# Changing a minibinder's interface, round by round

The target was an Activator of Hsp90 ATPase homologue 1/2-like C-terminal domain-containing protein from Bacilli.

Target sequence: MSSSIWINAEAEKVWQAMTEGPSLSQWYAPGSTWDIPKLAAGEKMTFTLMPNVHNQLSEPLPMQLTIQQVKKHEIFSFYLEVPETVIAMTLAEQHNGTTVSFNMQGYDASLANLKALLEDKDIPYPS

Starting binder: MDERIRRIRSSVREARRYRGVDPRIFRRLLERVASQLLAFVPQLYNGLPDADLREVFREYVELRR

Predicted complex (target, then binder):
């Protein structure tokens, strides 16, 4: 059970959008921030969930994540505190484009934002 | 109710029992709740979260203070 989307973009551009904080901030949960000091297994990064109408937070909620796997153009995965739940994104080159998959359901809106971003269109789910 | 959300609710309630009682157990249980919530970030941001998810998330945020 997974979420996936095909993107008309080369793997390198997709990989950059998946691993660079400013890019992630535009599509994963738009407006929330990603601080990734070092893109390597075992390193820490911080995702900060910003308040919006859906989550009704009164202040930003920082979440410190641990990078599990980083294999260029293949997989970027991470977890919070313990690897009970691991979020993994994988890439596959297909039909002169790139398919991005999450290891679980629930990411269709984020993936649609990613596709729109990389295809130079307005993101459909800005929040 | 989604079984994953039910598990989060149980974890939050367990963590609450240790607030002010055992800070090491409390912290460990909160970390587990946060780990379980990670999968729901898109719903908590890009969608209309399930009413039960919204409730357990609010409880988690309060406990984290």

All structures and binding effects were computed, and none was tested experimentally.

## Round 1: glutamate 31 to leucine

The binder's Glu31, in helix 2, lay against the target's similarly charged Glu81. The prediction for leucine was enhanced binding. Leu31 kept the contact, probably without the repulsion, and this design became the incumbent, the base for further changes.

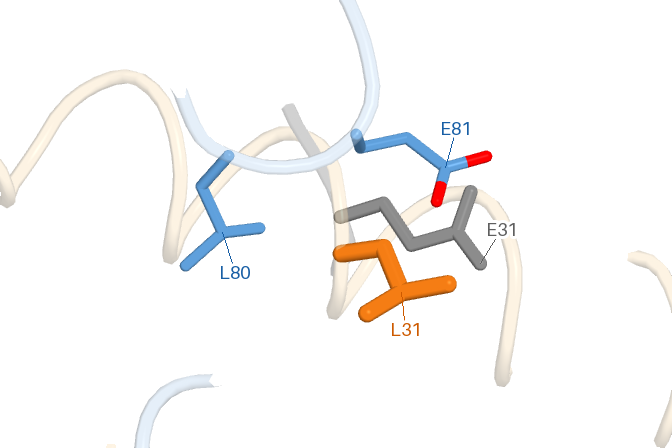
Glutamate 31 (gray) to leucine (orange), with target Leu80 and Glu81 (blue). Throughout, dashed lines are the polar contacts of just the one model drawn; only those that persist from model to model count as bonds in the text.

## Round 2: leucine 44 to isoleucine, tyrosine 45 to glutamine, valine 61 to leucine

In helix 2, Leu44's backbone hydrogen-bonded to target Asn55, and Tyr45 covered the target loops around Pro30 and Met50. Val61, in helix 3, touched target Leu57. With these changes, engagement was expected to improve, and all three were kept. Gln45 hydrogen-bonded to target Met50, Asn52 and Asn55, Ile44 made little contact, and Leu61 stayed on target Leu57. No single change could be credited.

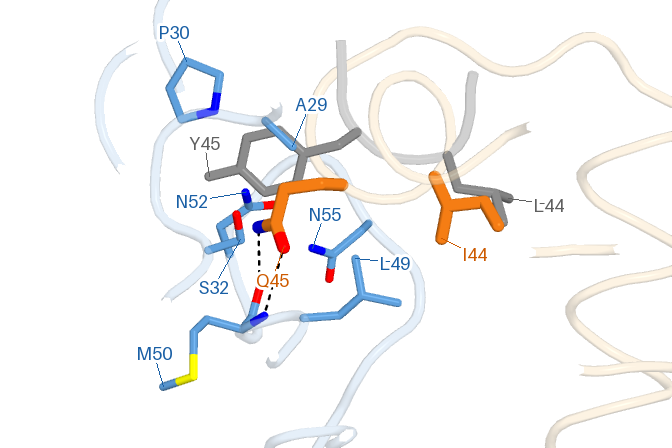
Tyrosine 45 to glutamine and leucine 44 to isoleucine, with target Met50, Asn52 and Asn55.

## Round 3: aspartate 2 to glycine, alanine 34 to proline, asparagine 46 to aspartate

The binder's Asp2 grazed target Gln105, while Ala34 and Asn46 touched target Leu80 and Ser127, respectively. The variant was predicted to bind far more weakly than the incumbent. Asp46 only brushed target His54. Pro34 still reached target Leu80 but, lacking a backbone amide hydrogen, may have destabilized helix 2.

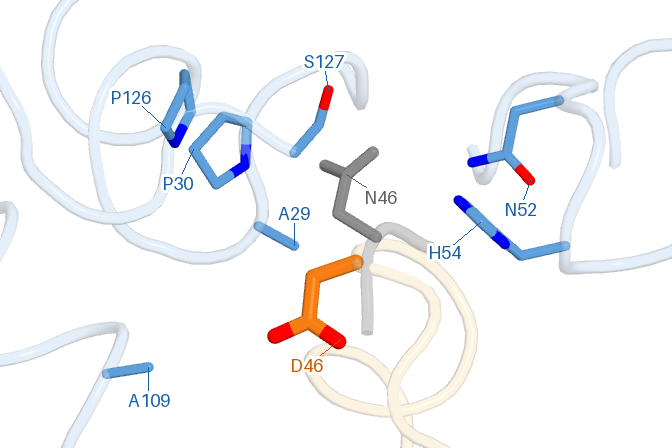
Asparagine 46 to aspartate, with target His54 and Ser127.

## Round 4: alanine 34 to leucine, valine 41 to methionine

Along helix 2, Ala34 rested on target Leu80 and Val41 on target Phe47. Following these changes, modelled binding was stronger, and both were carried forward. Both new residues reached target Met63, and Met41 added target Leu49. Together, the longer side chains probably filled this hydrophobic surface better.

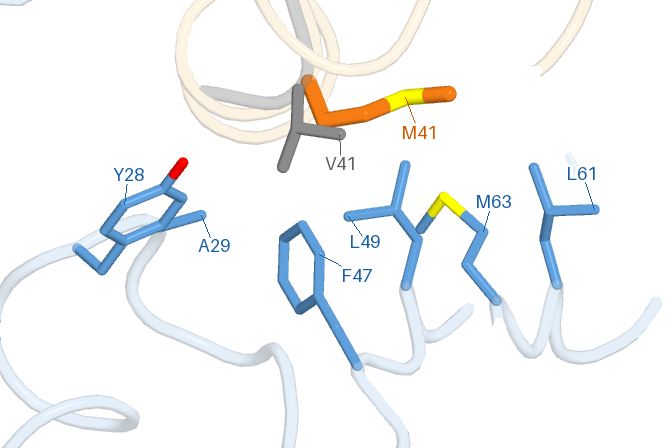
Valine 41 to methionine, with target Phe47, Leu49 and Met63.

## Round 5: aspartate 2 to serine, arginine 4 to valine, glutamine 45 to tyrosine

The binder's Asp2 grazed target Gln105, Arg4 hydrogen-bonded to that residue's backbone, and Gln45's side chain bonded to target Pro30 and Asn55. With these changes present, computed binding appeared diminished. Ser2 and Val4 made no lasting contact, and Tyr45 bonded to target Asn55 only through its own backbone. Lost side-chain hydrogen bonds may have mattered.

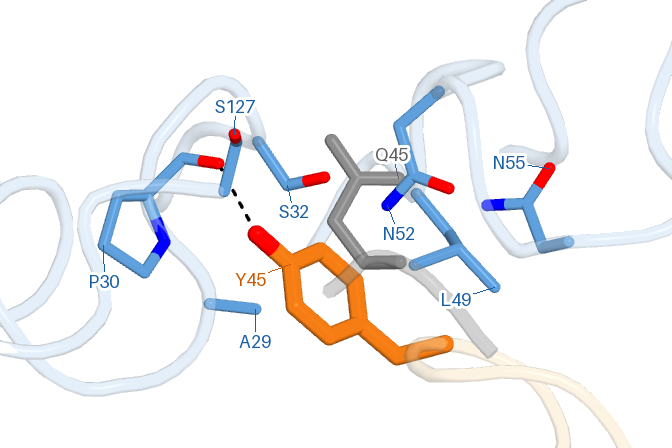
Glutamine 45 to tyrosine, with target Pro30 and Asn55.

## Round 6: leucine 34 to glutamine, alanine 39 to proline

The binder's Leu34 touched target Met63 and Leu80, while Ala39 met target Met104 and made a backbone hydrogen bond to target Tyr107. The prediction was essentially unchanged binding, so the incumbent stayed. Gln34 kept leucine's partners. Pro39 lost the hydrogen bond but added target Thr85 and Ile87, perhaps an even trade.

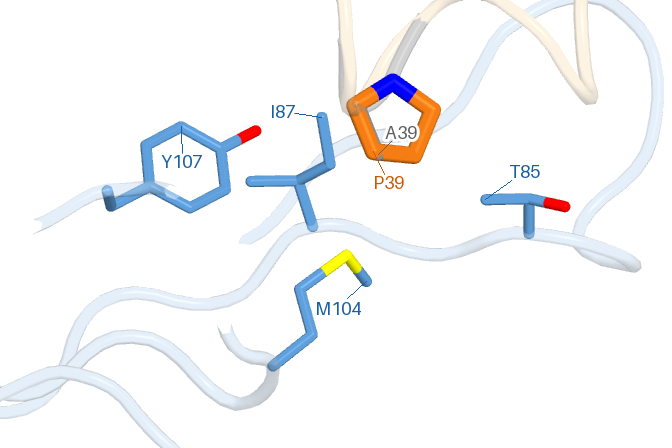
Alanine 39 to proline, with target Thr85, Ile87 and Tyr107.

## Round 7: serine 35 to glutamine, proline 42 to phenylalanine

The binder's Ser35 hydrogen-bonded to target Leu80's backbone, and Pro42 nestled among target Tyr28, Ala29 and Tyr107. With this pair, engagement was expected to suffer. Gln35 kept the bond, but Phe42 lay against target Pro30, Ala109 and Tyr125 instead. Binder Leu38 lost target Phe47 and Leu65, suggesting that the added bulk shifted the helix.

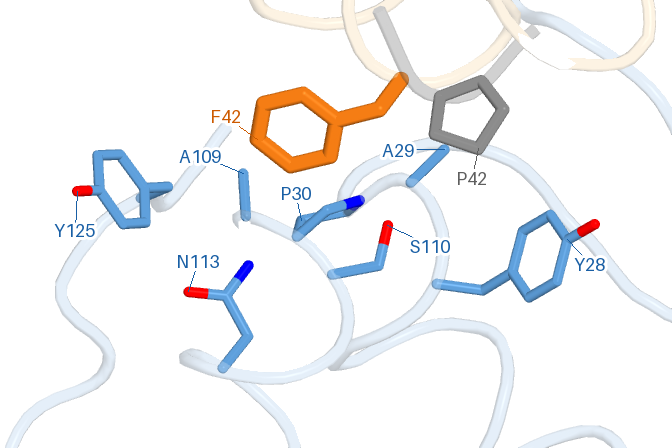
Proline 42 to phenylalanine, with target Tyr28, Pro30 and Tyr125.

## Round 8: arginine 64 to lysine

Arg64, in binder helix 3, skimmed target Leu61. The lysine variant was predicted to bind about as strongly as the incumbent and was not kept. Lys64 touched target Leu61 and formed a salt bridge with target Glu59, perhaps too exposed to water to help.

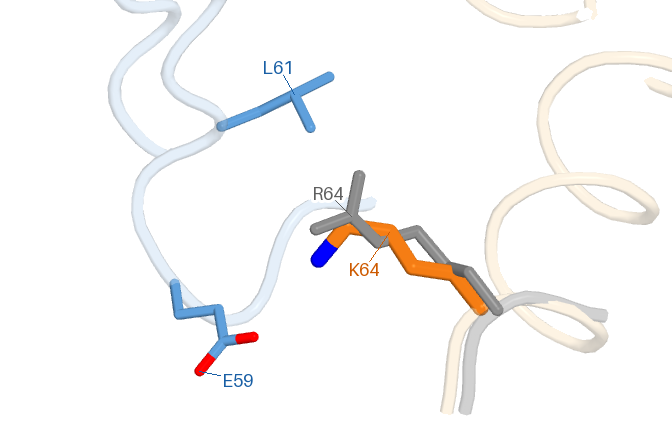
Arginine 64 to lysine, with target Glu59 and Leu61.

## Round 9: asparagine 46 to methionine, proline 49 to alanine

Asn46, ending binder helix 2, only brushed target Pro30, Tyr125 and their neighbours, while Pro49, in the following loop, had no stable partner. After these changes, modelled binding was stronger, and both joined the incumbent. Met46 settled against target Pro30, Ala109, Ser110 and Tyr125. This packing plausibly helped, although Ala49, still without contacts, could have acted through the loop's shape.

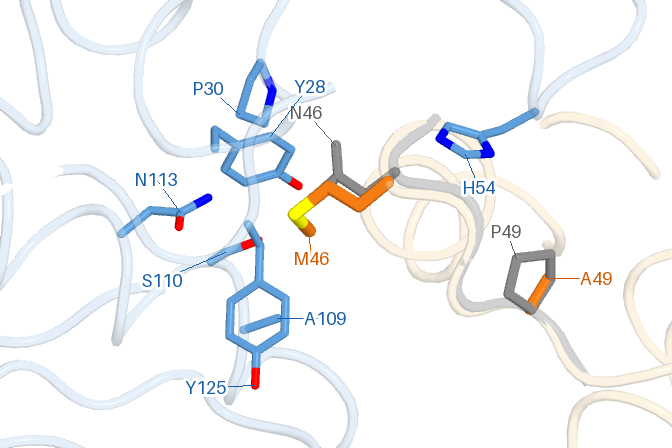
Asparagine 46 to methionine and proline 49 to alanine, with target Pro30, Ala109 and Tyr125.

## Round 10: isoleucine 44 to histidine, methionine 46 to asparagine

The binder's Ile44 touched target Asn55, and Met46 occupied the patch just described. With histidine and asparagine present, computed binding appeared reduced. His44 kept isoleucine's partner, whereas Asn46 gave up methionine's packing, supporting the inference that this patch suited a long nonpolar side chain.

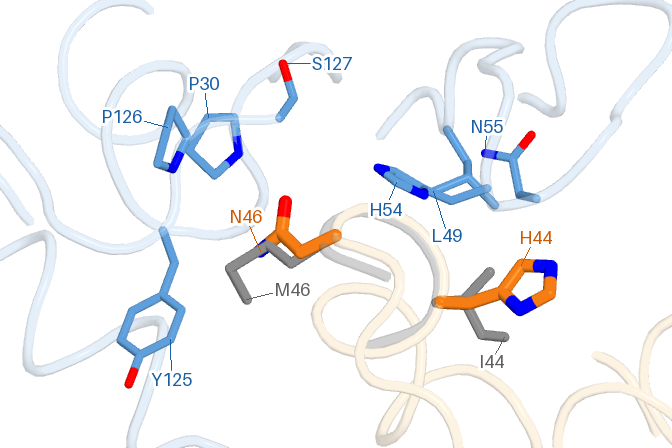
Methionine 46 to asparagine and isoleucine 44 to histidine, with target Asn55 and Tyr125.

## Round 11: alanine 39 to tyrosine, glutamine 45 to phenylalanine

The binder's Ala39 contacted target Ile87 and Tyr107, and Gln45 hydrogen-bonded to target Pro30, Asn52 and Asn55. The prediction was reduced binding. Both rings touched more of the target, but Phe45 kept only its backbone bond to target Asn52. Lost polar contacts or crowding by Tyr39 may have outweighed the extra packing.

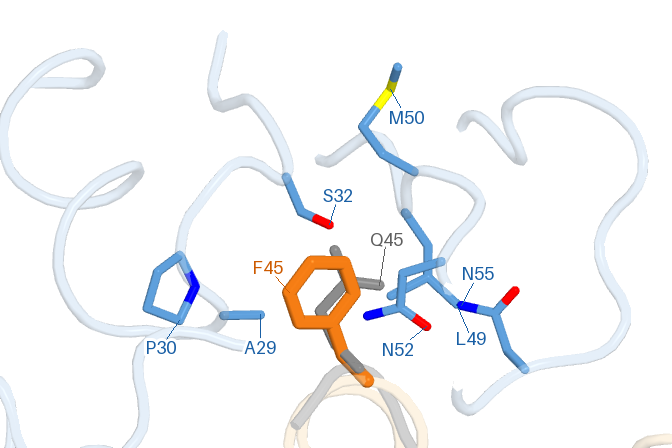
Glutamine 45 to phenylalanine, with target Pro30, Asn52 and Asn55.

## Round 12: arginine 4 to valine, leucine 34 to glutamate

The binder's Arg4 bonded to target Gln105, and Leu34 lay on target Met63 and Leu80. With these changes, engagement was expected to be impaired. Val4 lost the bond. Glu34 kept leucine's partners, probably at the cost of placing a charge against nonpolar side chains.

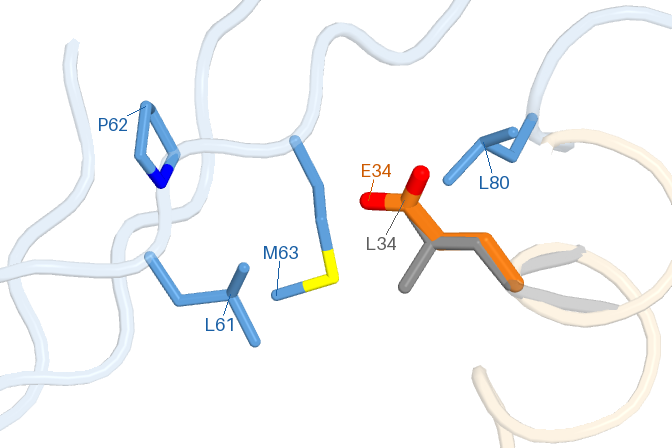
Leucine 34 to glutamate, with target Met63 and Leu80.

## Round 13: leucine 34 to valine, serine 35 to leucine

The binder's Leu34 and Ser35 both touched target Leu80, with serine hydrogen-bonding to its backbone. This variant was predicted to bind less strongly than the incumbent. Val34 retained its partners, but Leu35 could not make serine's bond, and binder Arg32 lost its salt bridge to target Glu84. Either loss could have contributed.

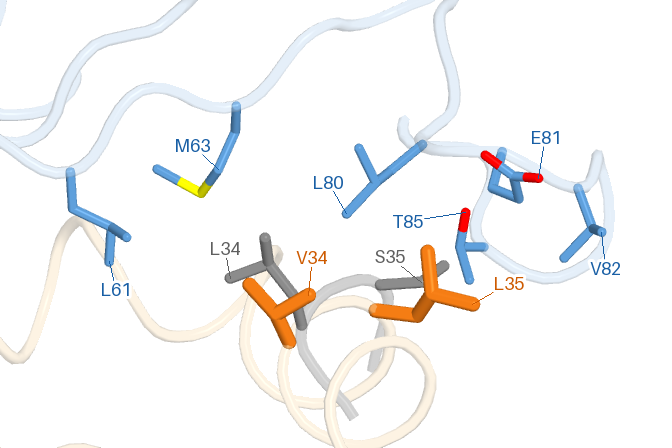
Serine 35 to leucine and leucine 34 to valine, with target Met63, Leu80 and Thr85.

## Round 14: phenylalanine 57 to leucine, arginine 64 to alanine

In binder helix 3, Phe57 lay against target Asn55 and Leu61, and Arg64 grazed the latter. Following these changes, modelled binding was about as strong as before, and the incumbent stayed. Leu57 made only glancing contacts and Ala64 no lasting ones, suggesting that these positions contributed little.

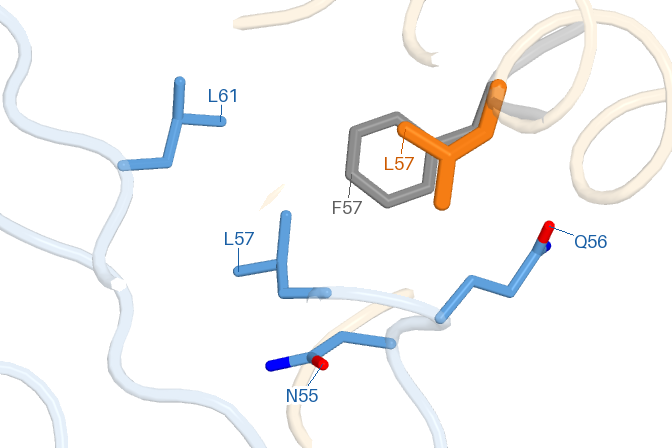
Phenylalanine 57 to leucine, with target Asn55 and Leu61.

## Round 15: arginine 4 to glycine, leucine 31 to phenylalanine

The binder's Arg4 bonded to target Gln105, while Leu31 now only skimmed target Leu80 and Glu81. With both changes present, computed binding appeared unaffected, and neither was kept. Gly4 lost the bond and Phe31 scarcely reached target Leu80. Arginine therefore seemed dispensable, pointing to the accompanying changes in rounds 5 and 12.

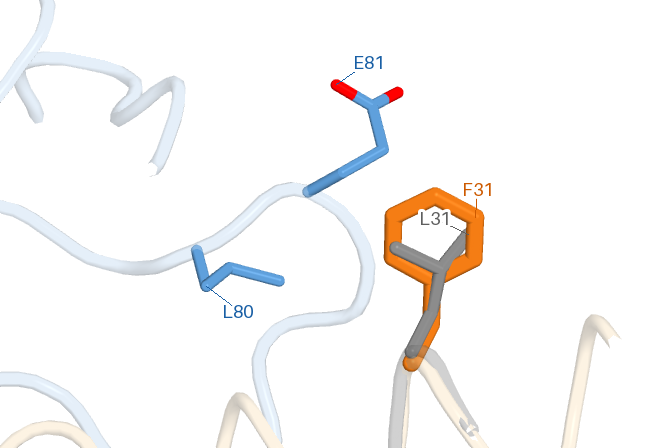
Leucine 31 to phenylalanine, with target Leu80 and Glu81.

## Round 16: leucine 34 to glycine, glutamine 45 to tyrosine

The binder's Leu34 covered target Met63 and Leu80, and Gln45's side chain bonded to target Pro30 and Asn55. The prediction was weaker binding. Tyr45 traded the bond to target Asn55 for one to target Ser32. Gly34 surrendered nearly all its packing and may also have loosened the helix.

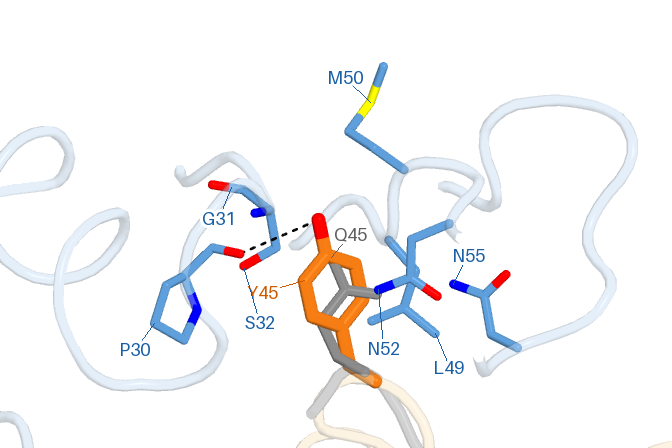
Glutamine 45 to tyrosine, with target Pro30, Ser32 and Asn55.

## Round 17: leucine 31 to alanine

The binder's Leu31 lightly touched target Leu80 and Glu81. With alanine, engagement was expected to be preserved, and the incumbent stayed. Ala31 just grazed target Leu80. Since alanine, leucine and phenylalanine fared alike, the gain in round 1 probably came from removing the negative charge.

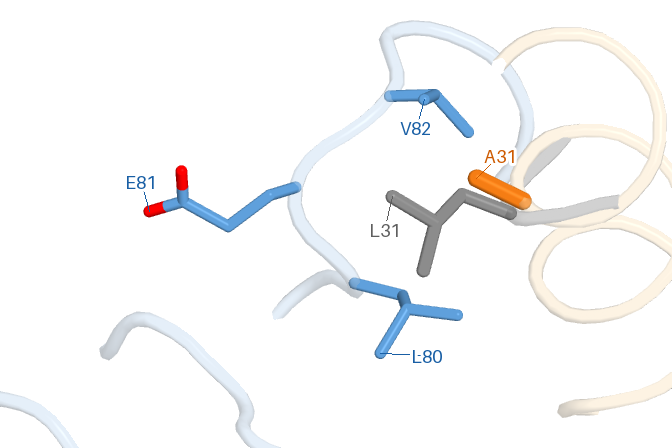
Leucine 31 to alanine, with target Leu80 and Glu81.

## The final design

The overall best design combined the changes from rounds 1, 2, 4 and 9. Its interface was modelled with confidence, and its predicted binding was far better than the starting binder's.

Final binder: MDERIRRIRSSVREARRYRGVDPRIFRRLLLRVLSQLLAFMPQIQMGLADADLREVFREYLELRR

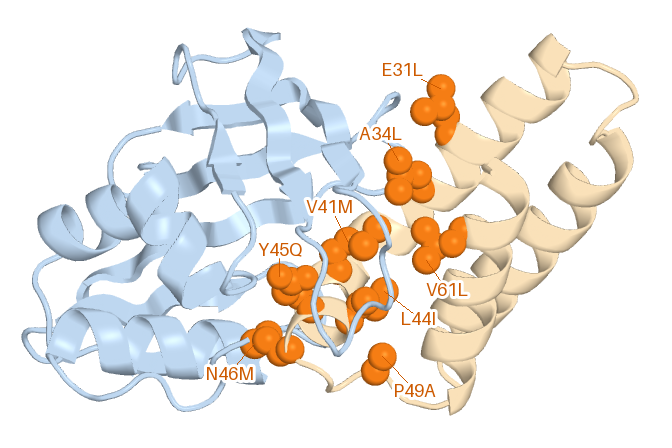
The final complex, with the target pale blue, the binder pale orange and changed side chains as orange spheres.

## What this target wants

The predictions favored an interface carried by binder helix 2. Nonpolar Leu34, Leu38 and Met41 covered the target's hydrophobic surface around Phe47, Met63 and Leu80, although position 38 was never varied. Compact Pro42 and long, flexible Met46 suited the region around target Ala29 and Pro30.

Among polar binder residues, the predictions favored Ser35 against target Leu80's backbone and Gln45 between target Pro30 and Asn55. Binder Arg32 and Gln36, also never varied, paired with target Glu84. Binder positions 4, 57 and 64 seemed tolerant.

The predictions argued against negative charge at binder position 31. Less certainly, because the changes came in groups, they disfavored glutamate, glycine or proline at 34, larger side chains at 35, aromatic rings at 39, 42 or 45, and asparagine or aspartate at 46.